The target is an aminotransferase class I/II-fold pyridoxal phosphate-dependent enzyme from Senegalimassilia.

Target sequence: MLVSQFTKERLGAASAVAASLECRFGTSYVASDVVMAAGADSAINAFMDAVLEPGDEVVSFAPCCQTYRALVEDRGARLVEVPLDEETMLPDFVALECMLTSRTKLAIVSVPSDSSAMAYPEAVADGIAGALFRAQRAFGRTILLLADEAHRDMTNDGAQNPWWPAFYRNSAVVRTSDVSASVAGEPAGYVALTPEMAGRGDVVAGIRCALREANAAYAPAMAQRVTVLPSAAASPIPFAARFAS

Starting nanobody, numbered sequentially along the chain: QVQLVESGGGSVQAGGSLRLSCAASGTTSKPYAYGWFRQAPGKEREGVAALNTYTGSTYYADSVKGRFTVSLDNAKNTVYLQMNSLKPEDTALYYCAASYHGGAMALDPEYYEYWGQGTQVTVSA

Modelled complex:
């Protein structure tokens, strides 16, 4: 495959994704808001490479997949998990407000990992977005939200989590693409940045840079190193020693 | 820059109806939420109704629930507040507001960045 044809295929896929997202969710993406990746895990890793720096904090919501902790910590950032309110089994908003700091860079939300978990009500999404907005004003720093939607269409119930771009401008979604497939025949992934995200252009550039480095250096190994390896607890060997760049 | 212009205020007797309008201009971006707020003399500004522009969800203060309806005409970028069964305690200066950041808490003015100048509603006994 020629580099020129590979680039054309990614631009065509991004345009198709943008149209599909607008049709389904009403958010007016254009192709430049969408960055195609080999899979959803590759997209998540590239996004984190683009936005996280050592000392940053990342907020997640219980129950949080241990995979996110490893990914966040690999970038020198710290993951802080908002507990559930024991009566509602939804995020504890008092805890959330207390856990947001001047170091908070990113909030991660995802489809709950077990079959007993419920989709968030709209009021919960509005409340989380409100807390992030207040923290942005209080600390003078943009806080991004990453919605991991790789499994949105694979849940058994008809209920789905809210469409996060409708609630928070500084959000990005990661999904698998139904309009393109990866080289290995798996569904391609992508990250779609809300069109009016603060600093969107720099984030897009950072994601593309991270993906080019992964493809150029060790395409098979890089696909394994950043997305598919279990948390550091499952492998005692430090991953940083494998990925000196 | 976003500009919000309210209209439709006026005087009405208790039990009457009014429809307020708010035309939004000055940007091509759709706000995440519109809100209606009111302030009676000597009182704090309070939320009345809100609408999330992406989901269409609406929120109402308990004091107006069932009597007021907020709606949006996307084609005209105009939000409406239909006020029925008006009471003297509804007398206030009514403000339209817009939020371009997600997470506008229903009826919380701290989440709204842009405000109109207000339109007076007076309800006589």
């Amino acid at each position: 495959m020629l580099v020129s044809q590979f680039t054309k295929e990614r631009l065509g896929a991004a345009s198709a994704v943008a149209a599909s997202l607008e049709c389904r969710f009403g958010t007016s993406y254009v192709a430049s808001d969408v960055v195609m990746a080999a899979g959803a895990d590759s997209a998540i890793n590239a996004f984190m490479d683009a936005v996280l720096e050592p000392g940053d904090e990342v907020v997640s919501f219980a129950p949080c997949c241990q995979t996110y902790r490893a990914l966040v910590e690999d970038r020198g950032a710290r993951l802080v998990e908002v507990p559930l309110d024991e009566e509602t089994m939804l995020p504890d908003f008092v805890a959330l407000e207390c856990m947001l700091t001047s170091r908070t860079k990113l909030a991660i939300v995802s489809v709950p990992s077990d079959s007993s978990a419920m989709a968030y009500p709209e009021a919960v999404a509005d409340g989380i977005a409100g807390a992030l907005f207040r923290a942005q004003r209080a600390f003078g720093r943009t806080i991004l939200l990453l919605a991991d939607e790789a499994h949105r269409d694979m849940t058994n119930d008809g209920a789905q989590n809210p469409w996060w771009p409708a609630f928070y401008r500084n959000s990005a979604v990661v999904r698998t693409s139904d309009v393109s497939a990866s080289v290995a025949g798996e569904p391609a992934g992508y990250v779609a940045l809300t069109p009016e995200m603060a600093g969107r252009g720099d984030v897009v550039a950072g994601i593309r840079c991270a993906l080019r480095e992964a493809n150029a250096a060790y395409a098979p190994a890089m696909a394994q190193r950043v997305t598919v390896l279990p948390s550091a607890a499952a492998s005692p060997i430090p991953f940083a020693a494998r990925f000196a760049s | 820059q976003v500009q919000l212009v309210e209209s439709g205020g006026g005087s009405v007797q208790a039990g009457g109806s009014l429809r307020l309008s708010c035309a939004a201009s000055g940007t091509t971006s759709k706000p995440y939420a519109y809100g209606w707020f009111r302030q009676a003399p000597g009182k704090e500004r309070e939320g009345v109704a809100a609408l999330n522009t992406y989901t269409g969800s609406t929120y109402y203060a308990d004091s107006v629930k069932g009597r007021f309806t907020v709606s949006l005409d996307n084609a005209k970028n105009t939000v409406y507040l239909q006020m029925n069964s008006l009471k003297p305690e509804d007398t206030a200066l009514y403000y339209c507001a817009a939020s371009y950041h997600g997470g506008a808490m229903a009826l919380d003015p701290e989440y709204y960045e842009y405000w109109g100048q207000g339109t007076q509603v007076t309800v006589s006994a």

All structures and binding changes here were predicted by computation, not observed in experiments.

## Round 1

Carrying S29L+Y32R+Y100H+G102P, the binder was predicted to attach less firmly than the starting design, the first incumbent. In CDR1, Y32 had hydrogen-bonded to the backbone of target P165 and packed against A166 and R169, while the other replaced residues made little or no contact. The variant had no reliable pose, and no single change could be blamed.

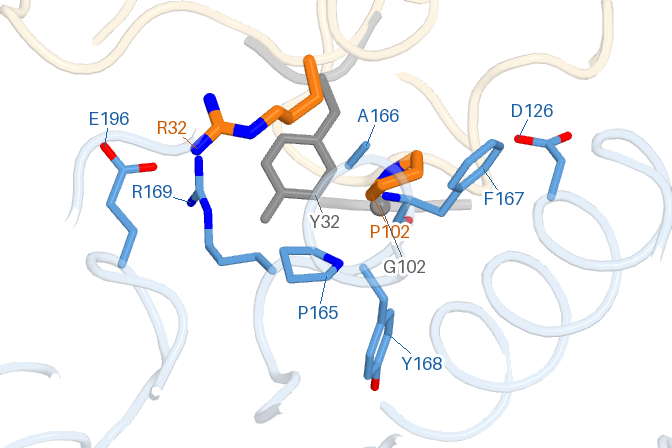
Y32R and G102P overlaid on the earlier pose near target P165–R169, with old side chains gray, new ones orange and target residues blue. These views use one predicted model apiece and draw its polar contacts as dashes; the text goes by what most predictions agree on, which may be fewer bonds.

## Round 2

The Y32H form was predicted to grip the target less tightly. Its placement was uncertain, but histidine is shorter than tyrosine and may have been unable to both reach target P165 and cover A166 and R169.

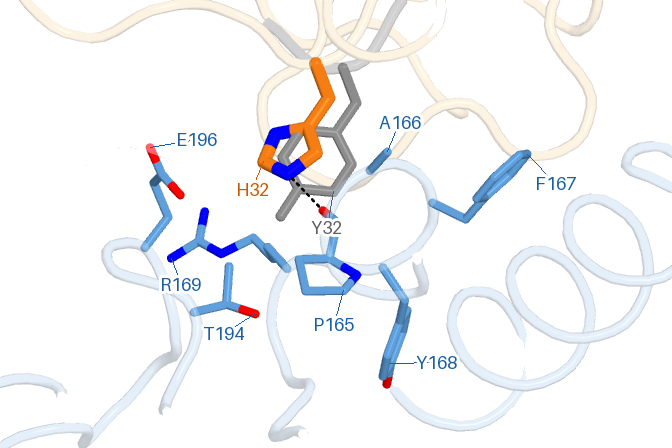
Y32H beside target P165–R169 and E196.

## Round 3

In silico, the G103V variant's affinity declined relative to the incumbent. G103, in CDR3, had formed a backbone-to-backbone hydrogen bond with target F167. No dependable pose emerged; branched valine may have disfavored a backbone shape that glycine adopts easily.

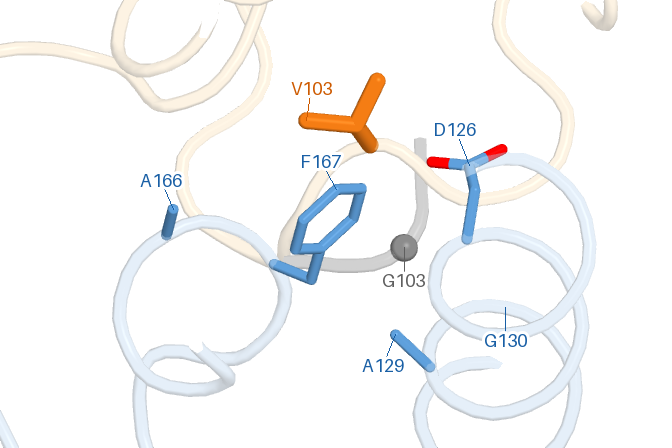
G103V overlaid on the earlier pose near target D126, G130 and F167.

## Round 4

For Y32F+N52Y+G102F+E113V, binding was expected to be weaker than the incumbent's. Phenylalanine lacks the hydroxyl with which Y32 presumably bonded to target P165. Bulky rings also replaced N52 and G102, which had only grazed the target around F167, while E113 had made no steady contact. Without a trustworthy pose, these effects could not be separated.

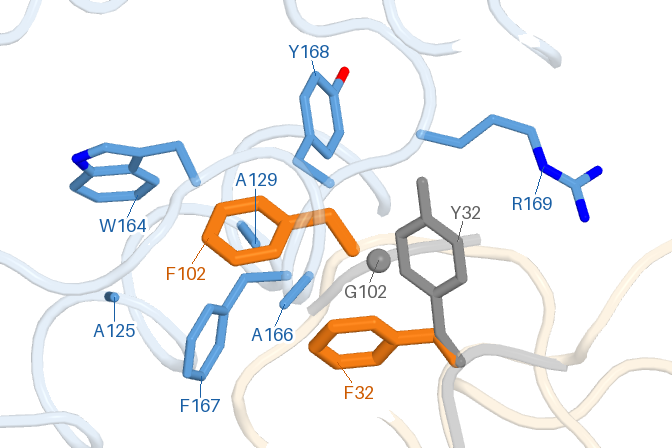
Y32F and G102F overlaid on the earlier pose near target A166–R169.

## Round 5

M105R likely disfavored complex formation, according to the prediction. M105, in CDR3, had rested against target D126 and G127. Arginine might seem a natural partner for aspartate, but the model found no convincing pose to support that pairing.

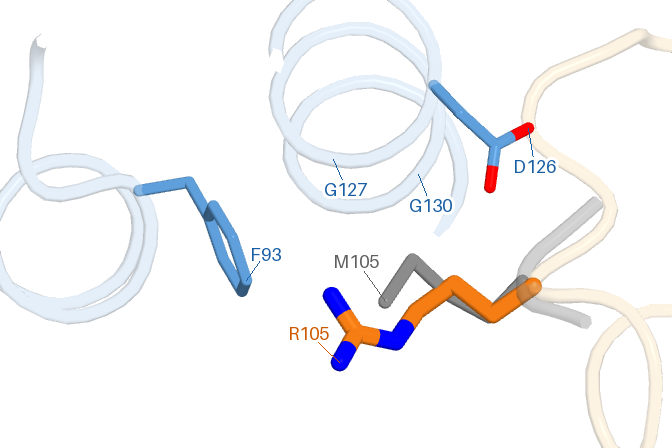
M105R near target D126, G127 and G130.

## Round 6

Y32V+N52F+A104K+M105L amounted to a predicted downgrade to binding. Valine offered neither Y32's ring nor its hydroxyl, and leucine reshaped the side chain lying on target D126 and G127. N52 and A104 had been marginal contacts. The pose was unresolved, leaving the cause open.

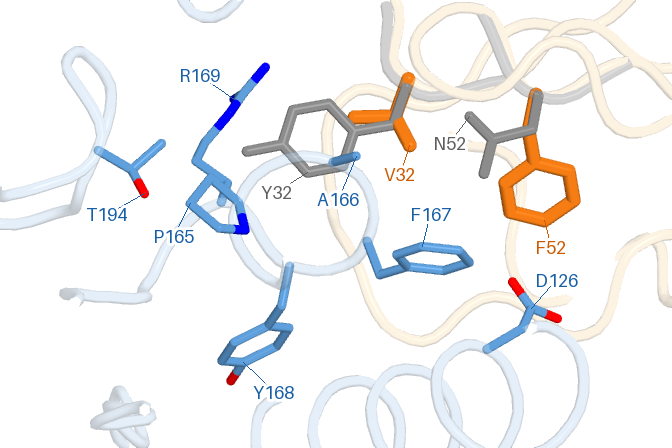
Y32V and N52F overlaid on the earlier pose near target P165–R169.

## Round 7

Carrying S29H+Y59H+Y100W+G103Y, the binder was modelled as attaching less firmly. Y59 and Y100 had only brushed target E122 and R169, respectively, and S29 had no steady partner. G103Y altered the backbone partner of target F167, making it a suspect, though the variant could not be placed reliably.

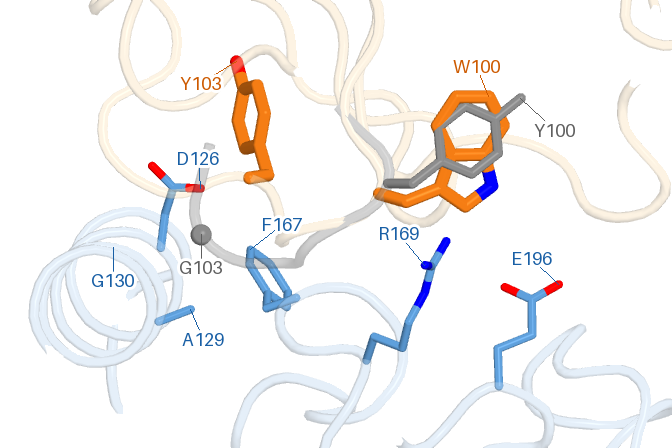
G103Y and Y100W overlaid on the earlier pose near target D126, F167 and R169.

## Round 8

The Y54D form was computed to grip less tightly. In CDR2, Y54 had packed against target A166. The new pose was uncertain, but a short, negatively charged aspartate would be a poor cover for that nonpolar side chain.

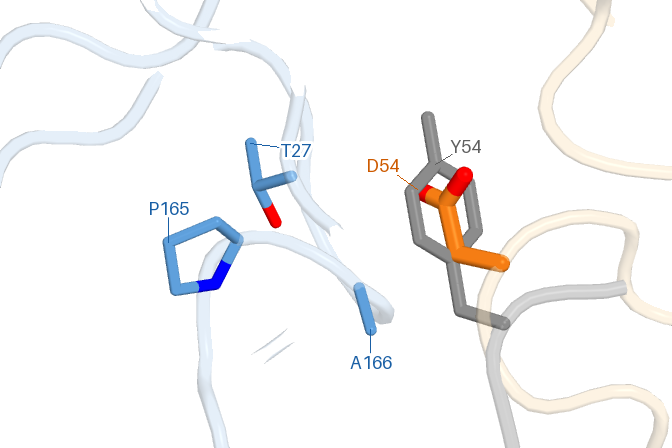
Y54D near target P165 and A166.

## Round 9

In silico, G102D lowered affinity relative to the incumbent. G102 had lightly touched target F167, Y168 and R169. No credible pose showed aspartate pairing with that arginine, and losing glycine's flexibility may have strained CDR3.

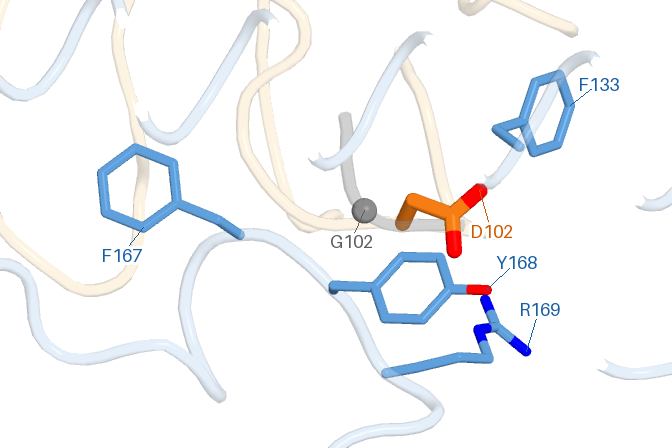
G102D near target F133 and F167–R169.

## Round 10

For Y100H, we would expect weaker binding than the incumbent's. Y100 had made only glancing contact with target R169, and the variant's pose was unreliable, so the contacts did not explain the loss. All the changes so far were discarded.

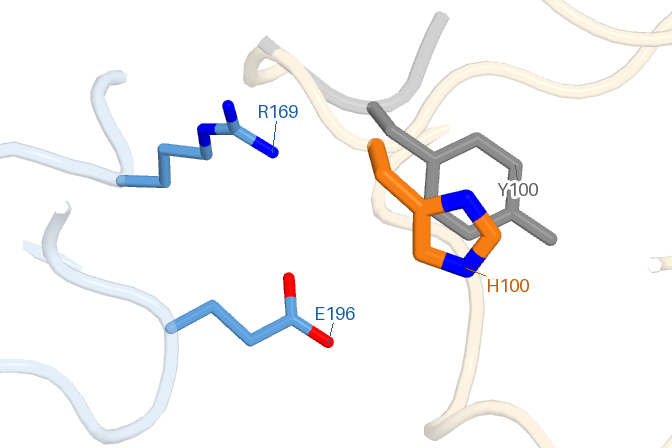
Y100H near target R169 and E196.

## Round 11

Y54R was predicted to favor complex formation strongly. Arginine kept the packing on target A166 and added a salt bridge to E196, although binder Y111 lost its hydrogen bond to the backbone of target G130.

Arginine's long aliphatic stem can cover a nonpolar patch while its positive tip reaches a carboxylate. That probably explained the gain, and fitted the decline with negative aspartate in round 8. This variant became the incumbent.

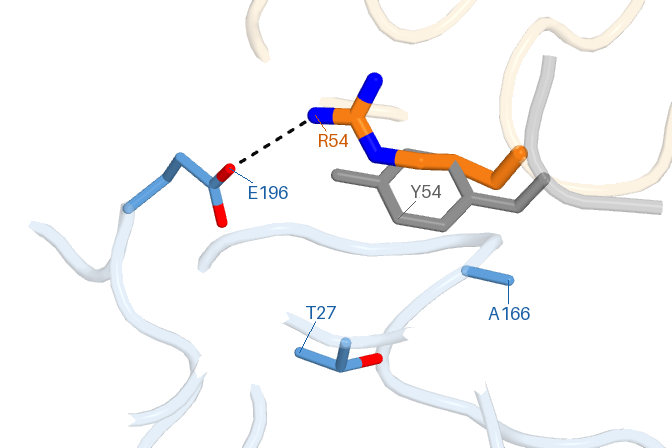
Y54R with target A166 and E196.

## Round 12

R54K+G103F+A106K+Y111M came out as a large predicted downgrade. Lysine at 54 preserved the contacts with target A166 and E196. F103 kept the backbone bond to target F167, and both it and K106 packed on D126. M111 still touched target F133 but lost tyrosine's packing on G130. That loss may have mattered, but the contacts hardly explained so large a drop.

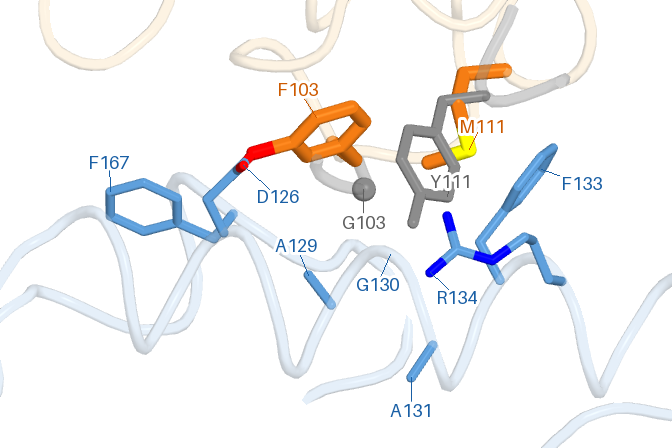
G103F and Y111M near target D126, G130, F133 and F167.

## Round 13

Carrying Y32F+N52S+Y100N+G103Y, the binder was predicted to attach far less firmly. In the incumbent, Y32 packed along target A166–R169 and hydrogen-bonded to both P165 and E196, while N52 bonded to the backbone of target A166. Removing the hydroxyl and shortening the asparagine plausibly disrupted this network. With no reliable pose, the CDR3 changes remained suspects too.

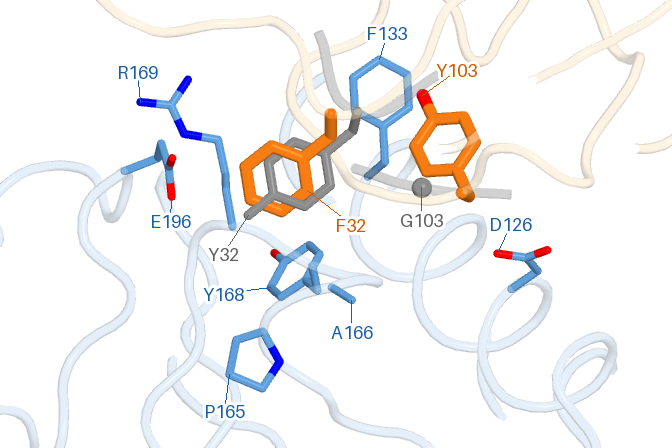
Y32F and G103Y near target D126, P165, A166, R169 and E196.

## Round 14

The H101Y form was predicted to grip less tightly. Tyrosine retained histidine's packing on target F133 and its backbone bond with R169, and added packing on R169. Binder A104 also gained a backbone hydrogen bond to target D126. These richer contacts did not explain the decline, and the Y54R design remained the incumbent.

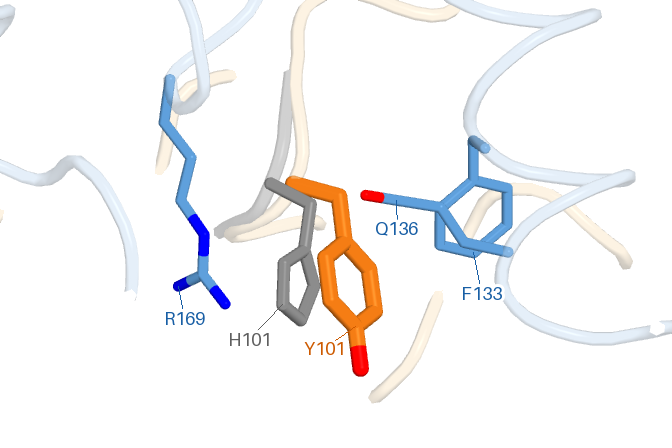
H101Y near target F133, Q136 and R169.

## Round 15

In silico, the H101Y+M105R+Y111F+Y112I variant's affinity improved over the incumbent, and the pose shifted. Y101 gave up the backbone bond with target R169, instead hydrogen-bonding to D126 and lying across A129, G130 and F133. F111 extended its packing from target G130 and F133 to R134, and I112, previously without steady contact, made a backbone hydrogen bond to R137. R105 moved from target D126 to G130, close to the like-charged R134.

Elsewhere, binder S29, Y100 and A104 gained contacts with target E196, R169 and D126, respectively. The hydrogen bonds from Y32 to target E196 and from N52 to target A166 disappeared, as did T55's packing on target F167.

H101Y and M105R had each fared worse alone, so their value probably depended on the new pose. No single change could take the credit, and all four entered the new incumbent.

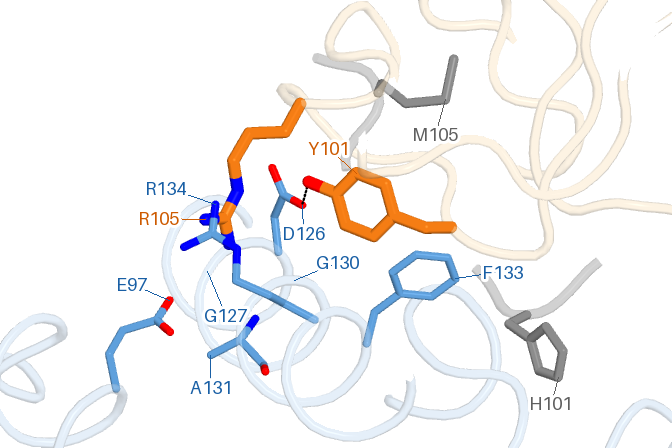
H101Y and M105R near target D126, G130, F133 and R134, with the old binder overlaid on the new pose.

## Round 16

For Y32M+Y100H+Y101L+F111D, binding was expected to be much weaker than the incumbent's. Y32 and Y100 had lain against target R169, and Y101 and F111 against G130 and F133. The variant lacked a dependable pose, but thinning the aromatic cover on both patches, and putting a charge beside target F133, would plausibly be costly.

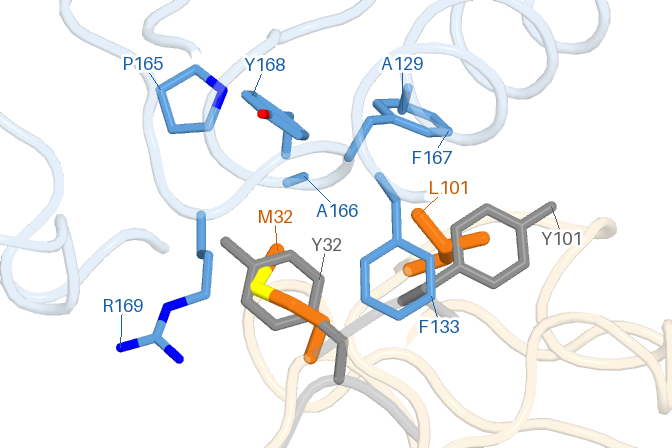
Y32M and Y101L near target F133 and P165–R169.

## Round 17

S29I+P31F+A33G likely favored complex formation, by the model's estimate. Within CDR1, I29 packed on target E196 as serine had, and positions 31 and 33 made no steady contact before or after. Binder R105 lost its packing on target G130. The contacts did not explain the gain, though the changes may have reshaped the loop around Y32. All three were kept.

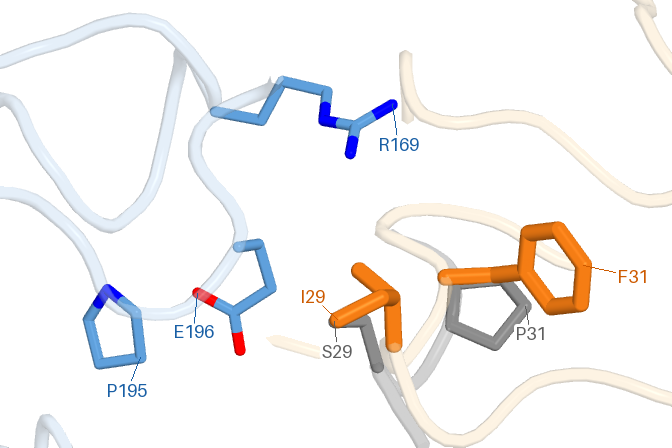
S29I and P31F near target R169, P195 and E196.

## The resulting design

The best design overall carried S29I+P31F+A33G+Y54R+H101Y+M105R+Y111F+Y112I. It was predicted to bind far better than the start, with a confidently modelled interface.

Final sequence: QVQLVESGGGSVQAGGSLRLSCAASGTTIKFYGYGWFRQAPGKEREGVAALNTRTGSTYYADSVKGRFTVSLDNAKNTVYLQMNSLKPEDTALYYCAASYYGGARALDPEFIEYWGQGTQVTVSA

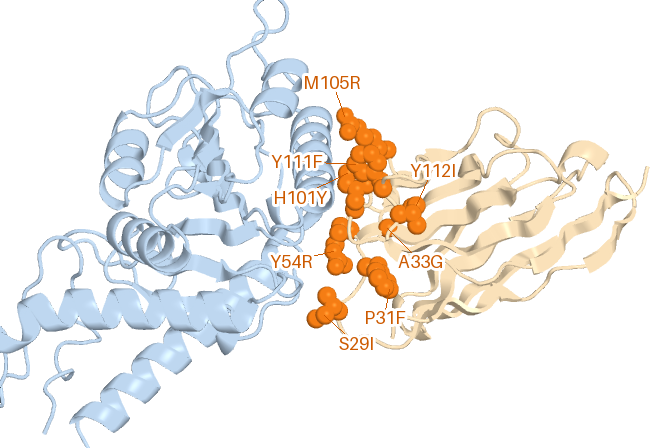
The final complex, with the target pale blue, the binder pale orange and side chains that differ from the start as orange spheres.

## What this target wants

On the target's P165–R169 stretch and nearby E196, the predictions favor tyrosine at binder position 32, with a ring for packing and a hydroxyl for hydrogen bonding. They favor a long, positive side chain at 54 that covers target A166 and pairs with E196; arginine gave the only gain from a lone change. Binder I29 and Y100 add packing on target E196 and R169.

On the helical face from target D126 to R137, they favor aromatic rings at binder 101 and 111 over G130 and F133, with Y101 also bonding to D126. Binder E110 supplies a negative partner for target R134, E113 packs on target F133, and the backbones of binder A104 and I112 bond to target D126 and R137. Binder R105 pairs with target E97 but stays near the positive R134. Both Y101 and R105 were favored only within the round 15 combination.

The predictions argue against replacing binder Y32 or Y100, putting aspartate at 54, or giving up the glycines at 102 and 103. Every variant that did so fared worse, though many carried other changes and most had uncertain poses.